The target was a bacterial DUF1488 domain-containing protein.

Target sequence: MTTRGFHRTLRGYHDGYRFVLTITSSDHDVFSYTAAVDGTEVELRPEGLIRSKSDAMQLGMAAVERHVAGLASRR

Starting nanobody, numbered sequentially along its chain: DVQLQASGGGSVQAGGSLRLSCVASQNISSFVIMGWYRQVPGSQRERVALIFGDEGFQAGSVEGRFTISRDNAKNSIYLQMNNLKPEDSAVYYCRAMGQRSYWGQGTQVTVSS

Co-folded model of the target and the binder:
């Protein structure tokens, strides 16, 4: 049985910065993600189709980590 | 400060299984996000799995073979590794992410064909 739609919002801290990562899919076929750190949207790296929630999660966390690393280096 | 102790590594034949453990020196319930990473000499650490609360997310290269889990009562996370392949050979590190990021010292996994 196919479940329609997937939506998961994940919240946490990375090196003292609060992040929000949202993963969505309409059919469980193709996934999208967005991320924000302390309310600022994170730059997303262009990718091809994302075929699983785990891949979207890994890409989203990589974007969060990259963004936070940039903030830490500017302090 | 939090200390993380990773264990459970070893040598195993391809197709075998290992279960890694990571025990924290303090209560881990405050770390919503924990994970397992691996590194081969000369490469950057690769994220293998993350756990948010009790929900695990495994990297595509290990999905279906590896499962991350969490037991707050034992201050531990685990990585169940099934159907191991030689390319899984690496030092595996656990990580706790919060106000500060903490790393374990690693445990070696060696898979021979």
């Amino acid at each position: 049985m196919t479940t329609r739609g997937f939506h998961r919002t994940l919240r946490g801290y990375h090196d003292g910065y609060r992040f929000v990562l949202t993963i969505t899919s309409s059919d469980h076929d193709v996934f999208s993600y967005t991320a924000a750190v302390d309310g600022t949207e994170v730059e997303l790296r262009p990718e091809g189709l994302i075929r699983s929630k785990s891949d979207a999660m890994q890409l989203g966390m990589a974007a969060v980590e990259r963004h936070v690393a940039g903030l830490a280096s500017r302090r | 400060d939090v200390q993380l102790q990773a264990s459970g590594g070893g040598s195993v034949q391809a197709g075998g299984s290992l279960r890694l453990s990571c025990v924290a020196s303090q209560n881990i319930s405050s770390f919503v996000i924990m994970g397992w990473y691996r590194q081969v000499p000369g490469s950057q650490r690769e994220r293998v799995a993350l756990i948010f609360g009790d929900e695990g997310f495994q990297a595509g290269s290990v999905e279906g073979r590896f499962t991350i889990s969490r037991d707050n009562a034992k201050n531990s996370i685990y990585l169940q590794m099934n159907n191991l392949k030689p390319e899984d050979s690496a030092v595996y590190y656990c990580r706790a992410m919060g106000q500060r990021s903490y790393w374990g010292q690693g445990t070696q996994v060696t898979v021979s064909s």

All structures and effects on binding reported here came from computational prediction, not from laboratory measurement.

## Round 1: E55Q and F57L

The predicted binding outlook for E55Q with F57L, both in the binder's CDR2 loop, was negative relative to the start, which was retained. The changes removed a negative charge and an aromatic ring, but neither design could be placed reliably on the target, so contacts offered no explanation.

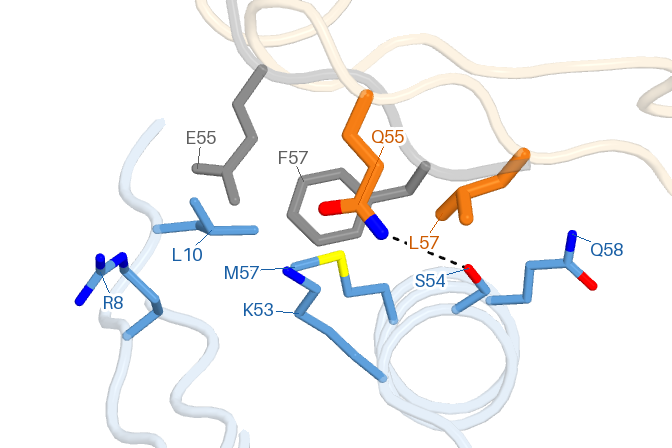
F57L and E55Q near target R8, L10, K53 and M57, with old side chains gray, new ones orange and target residues blue. In every panel, a dashed line is a polar contact in that particular model; the discussion ignores those that don't recur across predictions.

## Round 2: Q58Y and G98H

Q58Y in CDR2 and G98H in CDR3 were predicted to leave the binder holding the target far more tightly, and both were carried forward. A defined pose emerged, in which the Y58 backbone hydrogen-bonded to S54 on a target helix, while H98 made no consistent contact. Neither change was tested alone, so the gain belonged to the pair.

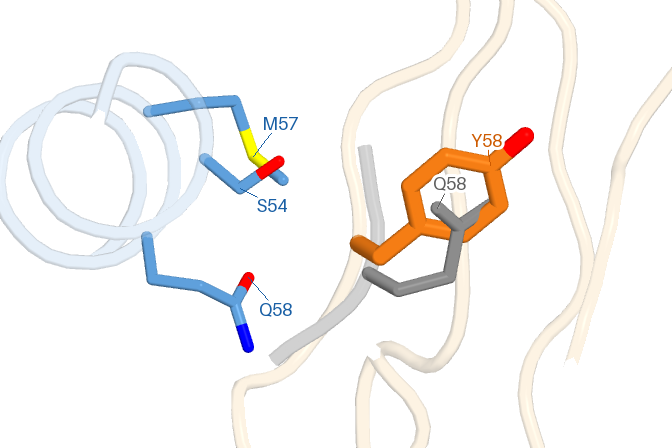
Q58Y beside target S54, M57 and Q58.

## Round 3: E55W

E55W was computed to be strongly affinity-reducing and was dropped. Binder E55 had rested against target F6, R8 and K53, forming salt bridges with the latter two, whereas the variant had no reliable pose. A bulky, neutral indole probably suited this positively charged patch less than a carboxylate did.

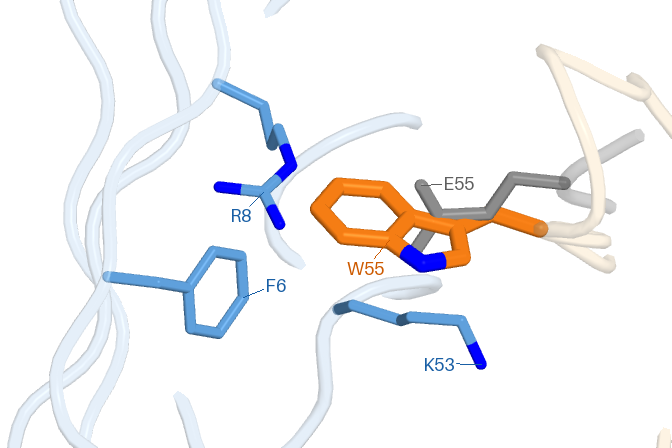
E55W beside target F6, R8 and K53.

## Round 4: M97Y

The model estimated that M97Y, in CDR3, diminished binding, so methionine stayed. M97 had packed against target F19; tyrosine instead met target H14 and M61 and hydrogen-bonded to E65. Binder R95 gained a salt bridge to target E65, but binder I33 lost its packing against target L10. The larger ring apparently rearranged the interface at a net cost.

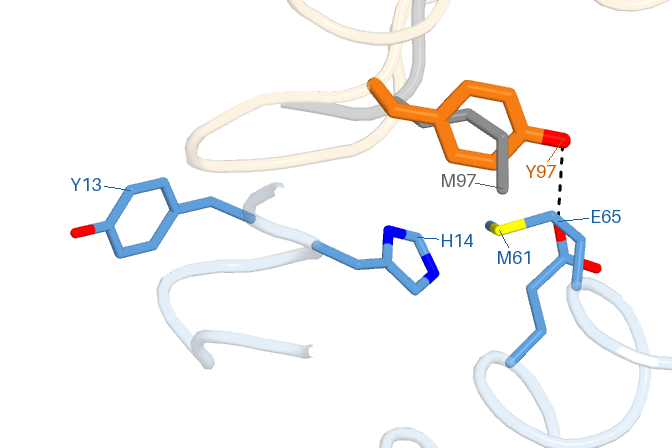
M97Y near target Y13, H14, M61 and E65, with the old binder laid onto the new pose.

## Round 5: Y58H and S101I

Relative to the best design so far, Y58H with S101I was expected to bind far worse and was set aside. Y58 had bonded through its backbone to target S54, and S101 in CDR3 had only grazed target D15. The variant had no dependable placement, and the two effects could not be separated.

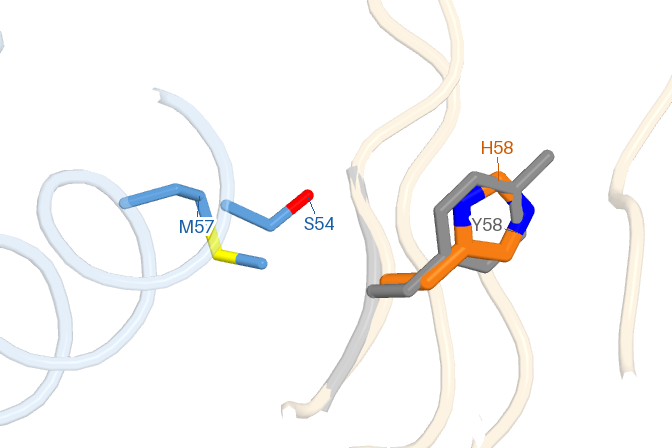
Y58H near target S54 and M57, with the variant laid onto the earlier design's pose.

## Round 6: F57L and R95G

With F57L and R95G, the modelled association deteriorated sharply, and neither was kept. Binder F57 had packed against target L10, K53 and M57, and R95 in CDR3 had hydrogen-bonded to target H14. The pose became uncertain, possibly through loss of the aromatic surface, the hydrogen bond or both.

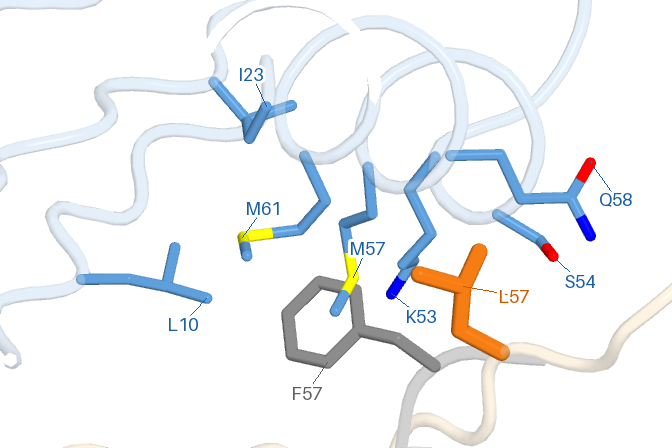
F57L among target residues including L10, K53 and M57.

## Round 7: Y58R

The computed binding outlook for Y58R was strongly negative, and tyrosine remained. The pose that had joined the Y58 backbone to target S54 was no longer well defined. Arginine offers the same backbone groups, so its charge or flexibility may have been responsible.

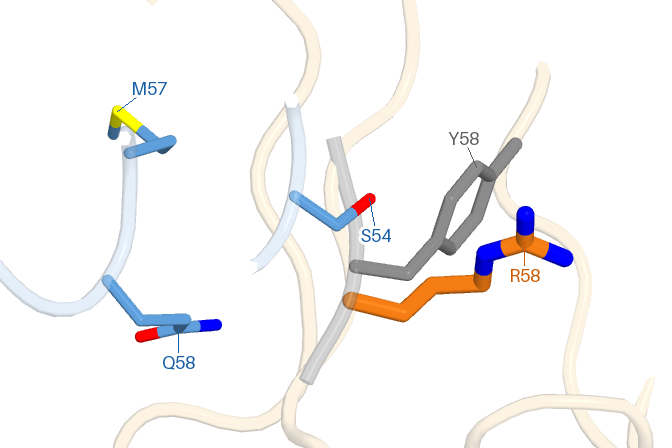
Y58R beside target S54, M57 and Q58.

## Round 8: Y58N and R95M

Y58N with R95M was predicted to leave the binder less tightly bound and was discarded. The original residues had hydrogen-bonded to target S54 and H14, respectively, and the variant could not be placed with confidence. Losing either the ring at 58 or the polar side chain at 95 could have contributed.

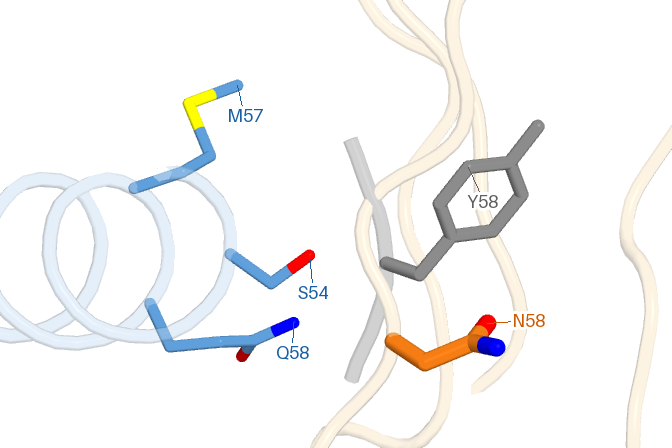
Y58N beside target S54, M57 and Q58.

## Round 9: Y58F

Y58F was classed as affinity-reducing in the prediction and was not adopted. Phenylalanine preserved the backbone hydrogen bond to target S54 and cost less than arginine had. This suggested that both the ring and the hydroxyl of tyrosine mattered, although the contacts revealed no role for the hydroxyl.

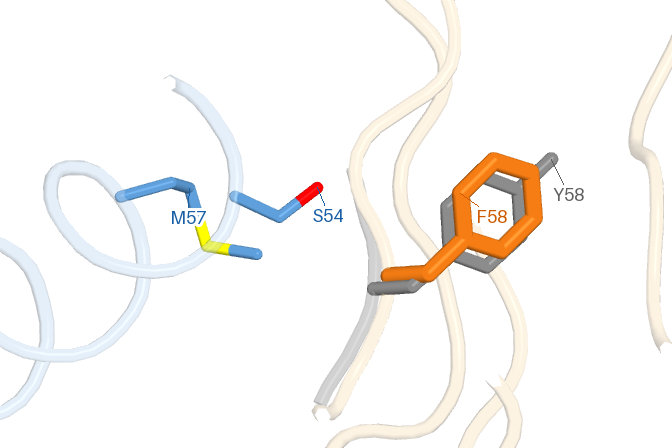
Y58F beside target S54 and M57.

## Round 10: L50F and R95E

By the model's estimate, L50F with R95E diminished binding, and the pair was dropped. In CDR2, F50 reached target M61 as well as M57, while E95 kept a hydrogen bond to target H14 and added one to the D15 backbone. Binder Y37 also gained contacts. However, binder E55 lost its packing against target F6 and R8 and its salt bridge to R8, which may have outweighed the additions.

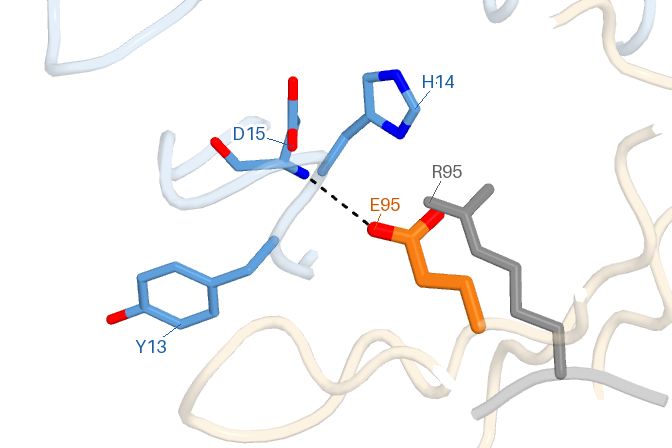
R95E beside target Y13, H14 and D15.

## Round 11: E55S and M97F

Against the best design so far, E55S with M97F was expected to bind far worse and was rejected. The changes removed the carboxylate paired with target R8 and K53 and replaced the methionine lying against target F19. No reliable pose remained, and rounds 3 and 4 suggested that either change could have contributed.

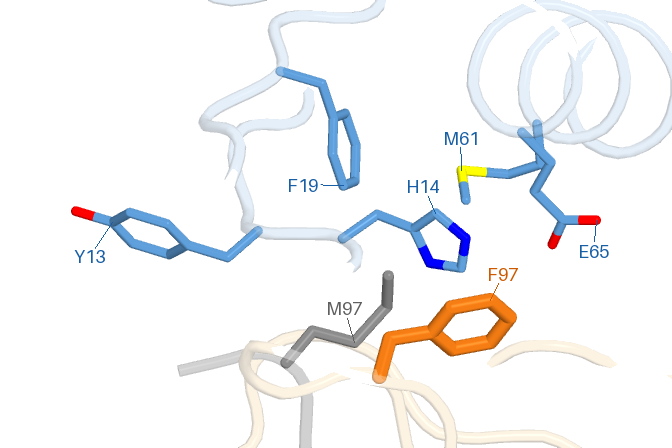
M97F among target Y13, H14, F19, M61 and E65.

## Round 12: G56Q

With G56Q in CDR2, the predicted association deteriorated, so glycine stayed. The backbone hydrogen bond to target K53 survived, but neighboring binder E55 stopped packing against that lysine. Adding a side chain may have altered the loop's shape.

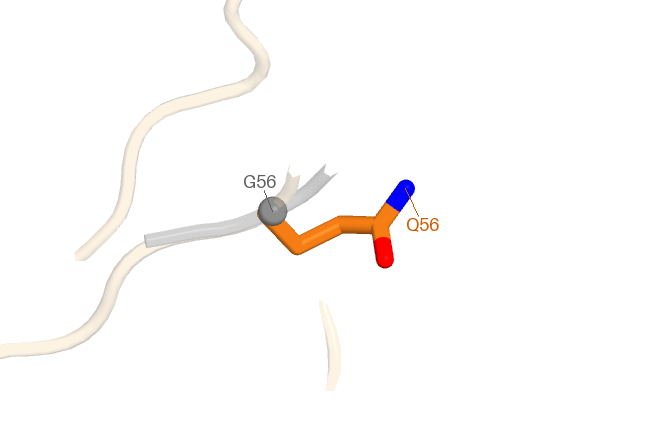
G56Q, with no target residue close enough to be drawn.

## Round 13: G53N

The predicted binding outlook for G53N, also in CDR2, was about neutral, and the change was not carried forward. Neither residue contacted the target consistently, which probably explained the tolerance.

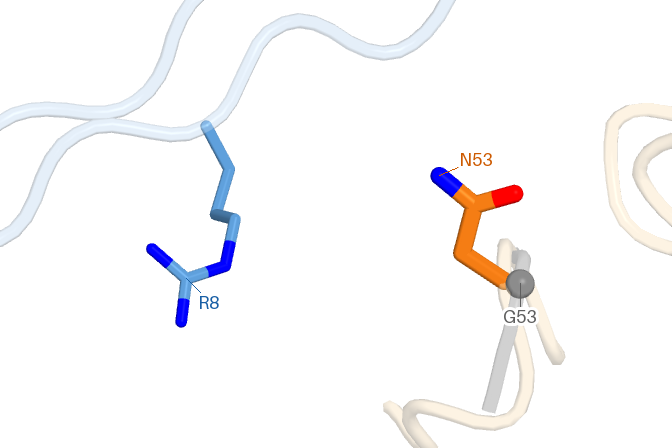
G53N near target R8.

## Round 14: Q99V

Q99V in CDR3 was modelled as leaving the binder less tightly bound, and glutamine was retained. Q99 had packed against target Y13, which valine only brushed. The shorter, branched side chain presumably lacked the reach to cover the ring.

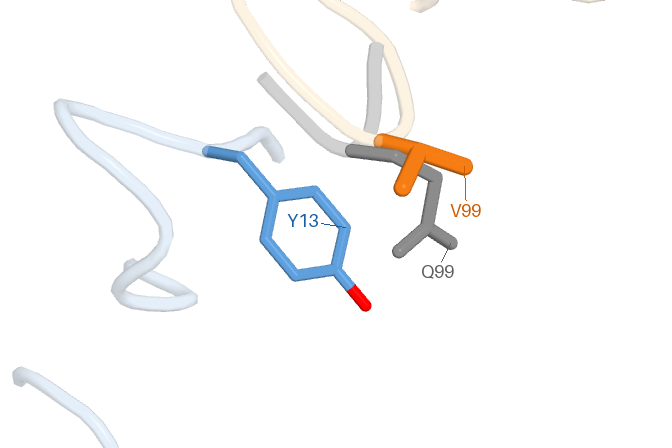
Q99V beside target Y13.

## Round 15: Y58F and M97P

Y58F with M97P was computed to be strongly affinity-reducing and was discarded. The original residues had contacted target S54 and F19, respectively, but the variant had no settled pose. Because Y58F alone had cost less, proline probably added to the loss, perhaps by removing methionine's packing or constraining the backbone.

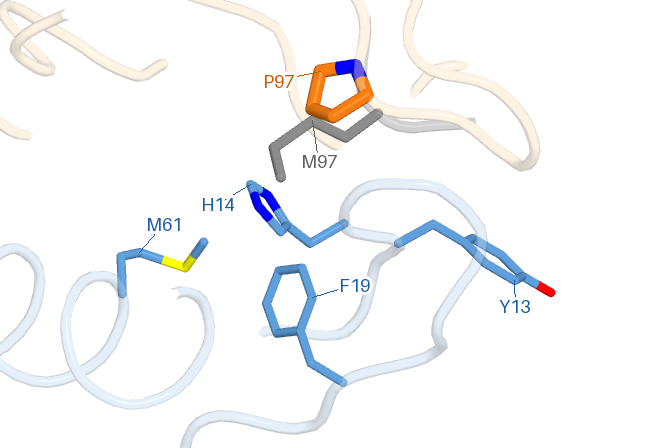
M97P among target Y13, H14, F19 and M61.

## Round 16: S101G

The model estimated that S101G greatly boosted binding, making this the best design so far. Serine had grazed target D15, and glycine merely grazed Y13. Elsewhere, binder M97 gained a backbone-to-backbone hydrogen bond with target Y13, and framework residues Y37 and R47 engaged target E65 and A62, respectively. Binder E55 lost packing against target R8, and binder G56 its bond to target K53. Glycine's flexibility may have let CDR3 settle against the target strand.

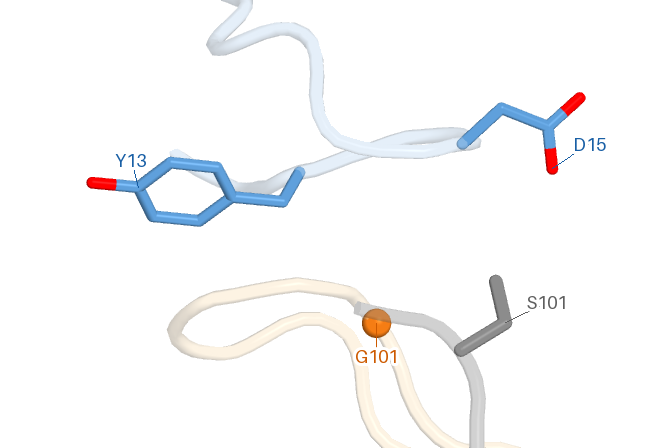
S101G near target Y13 and D15.

## Round 17: I33P and G101S

Relative to the best design so far, I33P in CDR1 with G101S was predicted to bind better, and both were carried forward. I33 had packed against target L10 and F19, whereas P33 met L10 and R11. The restored S101 made no steady contact. Binder R95 gained a salt bridge to target D15 and binder Q99 packed against target Y13, although packing against target M61 and A62 was partly lost.

The reversion left I33P as the only difference from the round 2 design, so proline accounted for the gain over that design, possibly by stiffening CDR1 in a suitable shape.

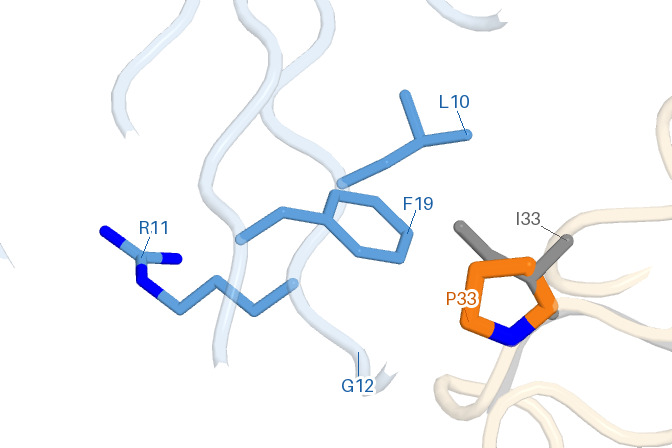
I33P beside target L10, R11, G12 and F19.

## Round 18: P33V and Y58P

With P33V and Y58P, the computed association deteriorated greatly, and neither was kept. The pose shifted: V33 met target F19 instead of L10 and R11, and binder Y37 and R47 lost hydrogen bonds to target E65 and Q58. P58 no longer bonded to target S54, plausibly because proline lacks a backbone amide hydrogen.

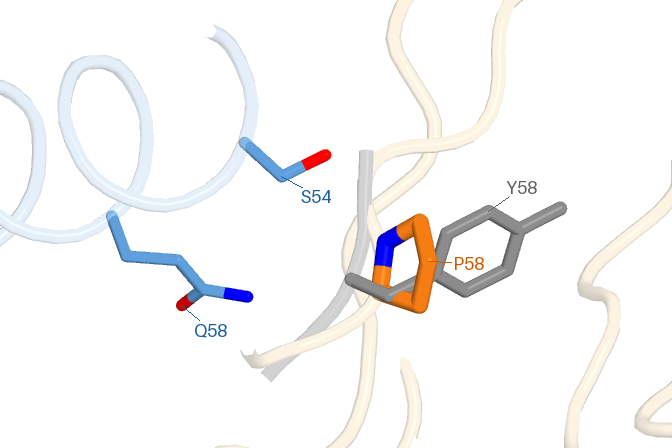
Y58P beside target S54 and Q58.

## Round 19: P33W and F52Y

The modelled binding outlook for P33W with F52Y in CDR2 was strongly negative, and the pair was rejected. Both positions kept contact with target L10 and gained hydrogen bonds to its R11 backbone, and W33 also reached target F19, M57 and M61. However, binder Y37, R95 and M97 lost polar links to target E65, D15 and Y13, respectively. The added bulk may have pushed those partners apart.

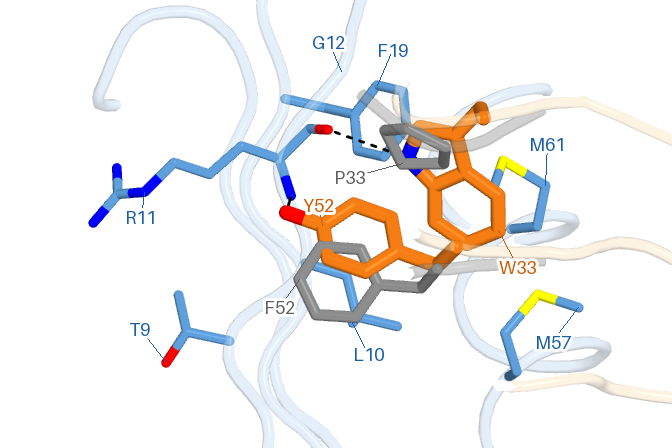
P33W and F52Y among target residues including L10, R11, F19, M57 and M61.

## What the predictions favored

The best design overall came from round 17. It carried I33P, Q58Y and G98H and was predicted to bind far better than the start.

Final sequence: DVQLQASGGGSVQAGGSLRLSCVASQNISSFVPMGWYRQVPGSQRERVALIFGDEGFYAGSVEGRFTISRDNAKNSIYLQMNNLKPEDSAVYYCRAMHQRSYWGQGTQVTVSS

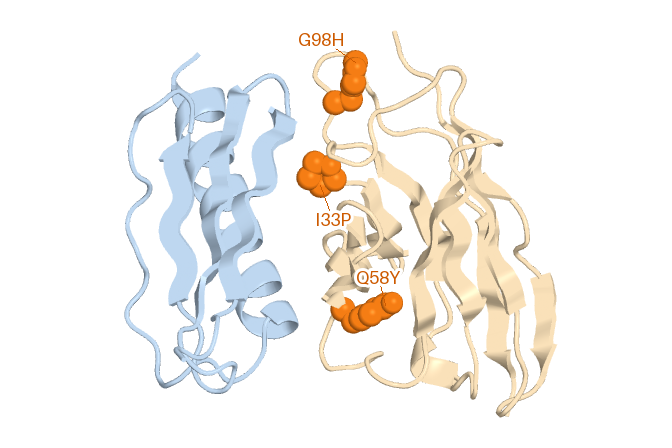
The final complex, with the target pale blue, the binder pale orange and side chains that differ from the start as orange spheres.

In CDR2, the predictions favored acidic E55 against target R8 and K53, hydrophobic L50, F52 and F57 over the patch formed by target L10 and M57, glycine at 56, and tyrosine at 58 with its backbone bonded to target S54. Polar framework residues Y37 and R47 complemented target E65, with R47 also bonding to target Q58.

Along the target's strands and adjoining loop, they favored compact P33 against target L10 and R11, basic R95 at target H14 and D15, flexible M97 against target F19 with its backbone paired to Y13, and Q99 reaching that same tyrosine.

They disfavored removing the charge at binder position 55, replacing Y58, placing a ring at 97 or shortening 99, although some of this evidence came from paired changes. Larger aromatic residues that gained local contacts while established ones were lost also lowered predicted binding.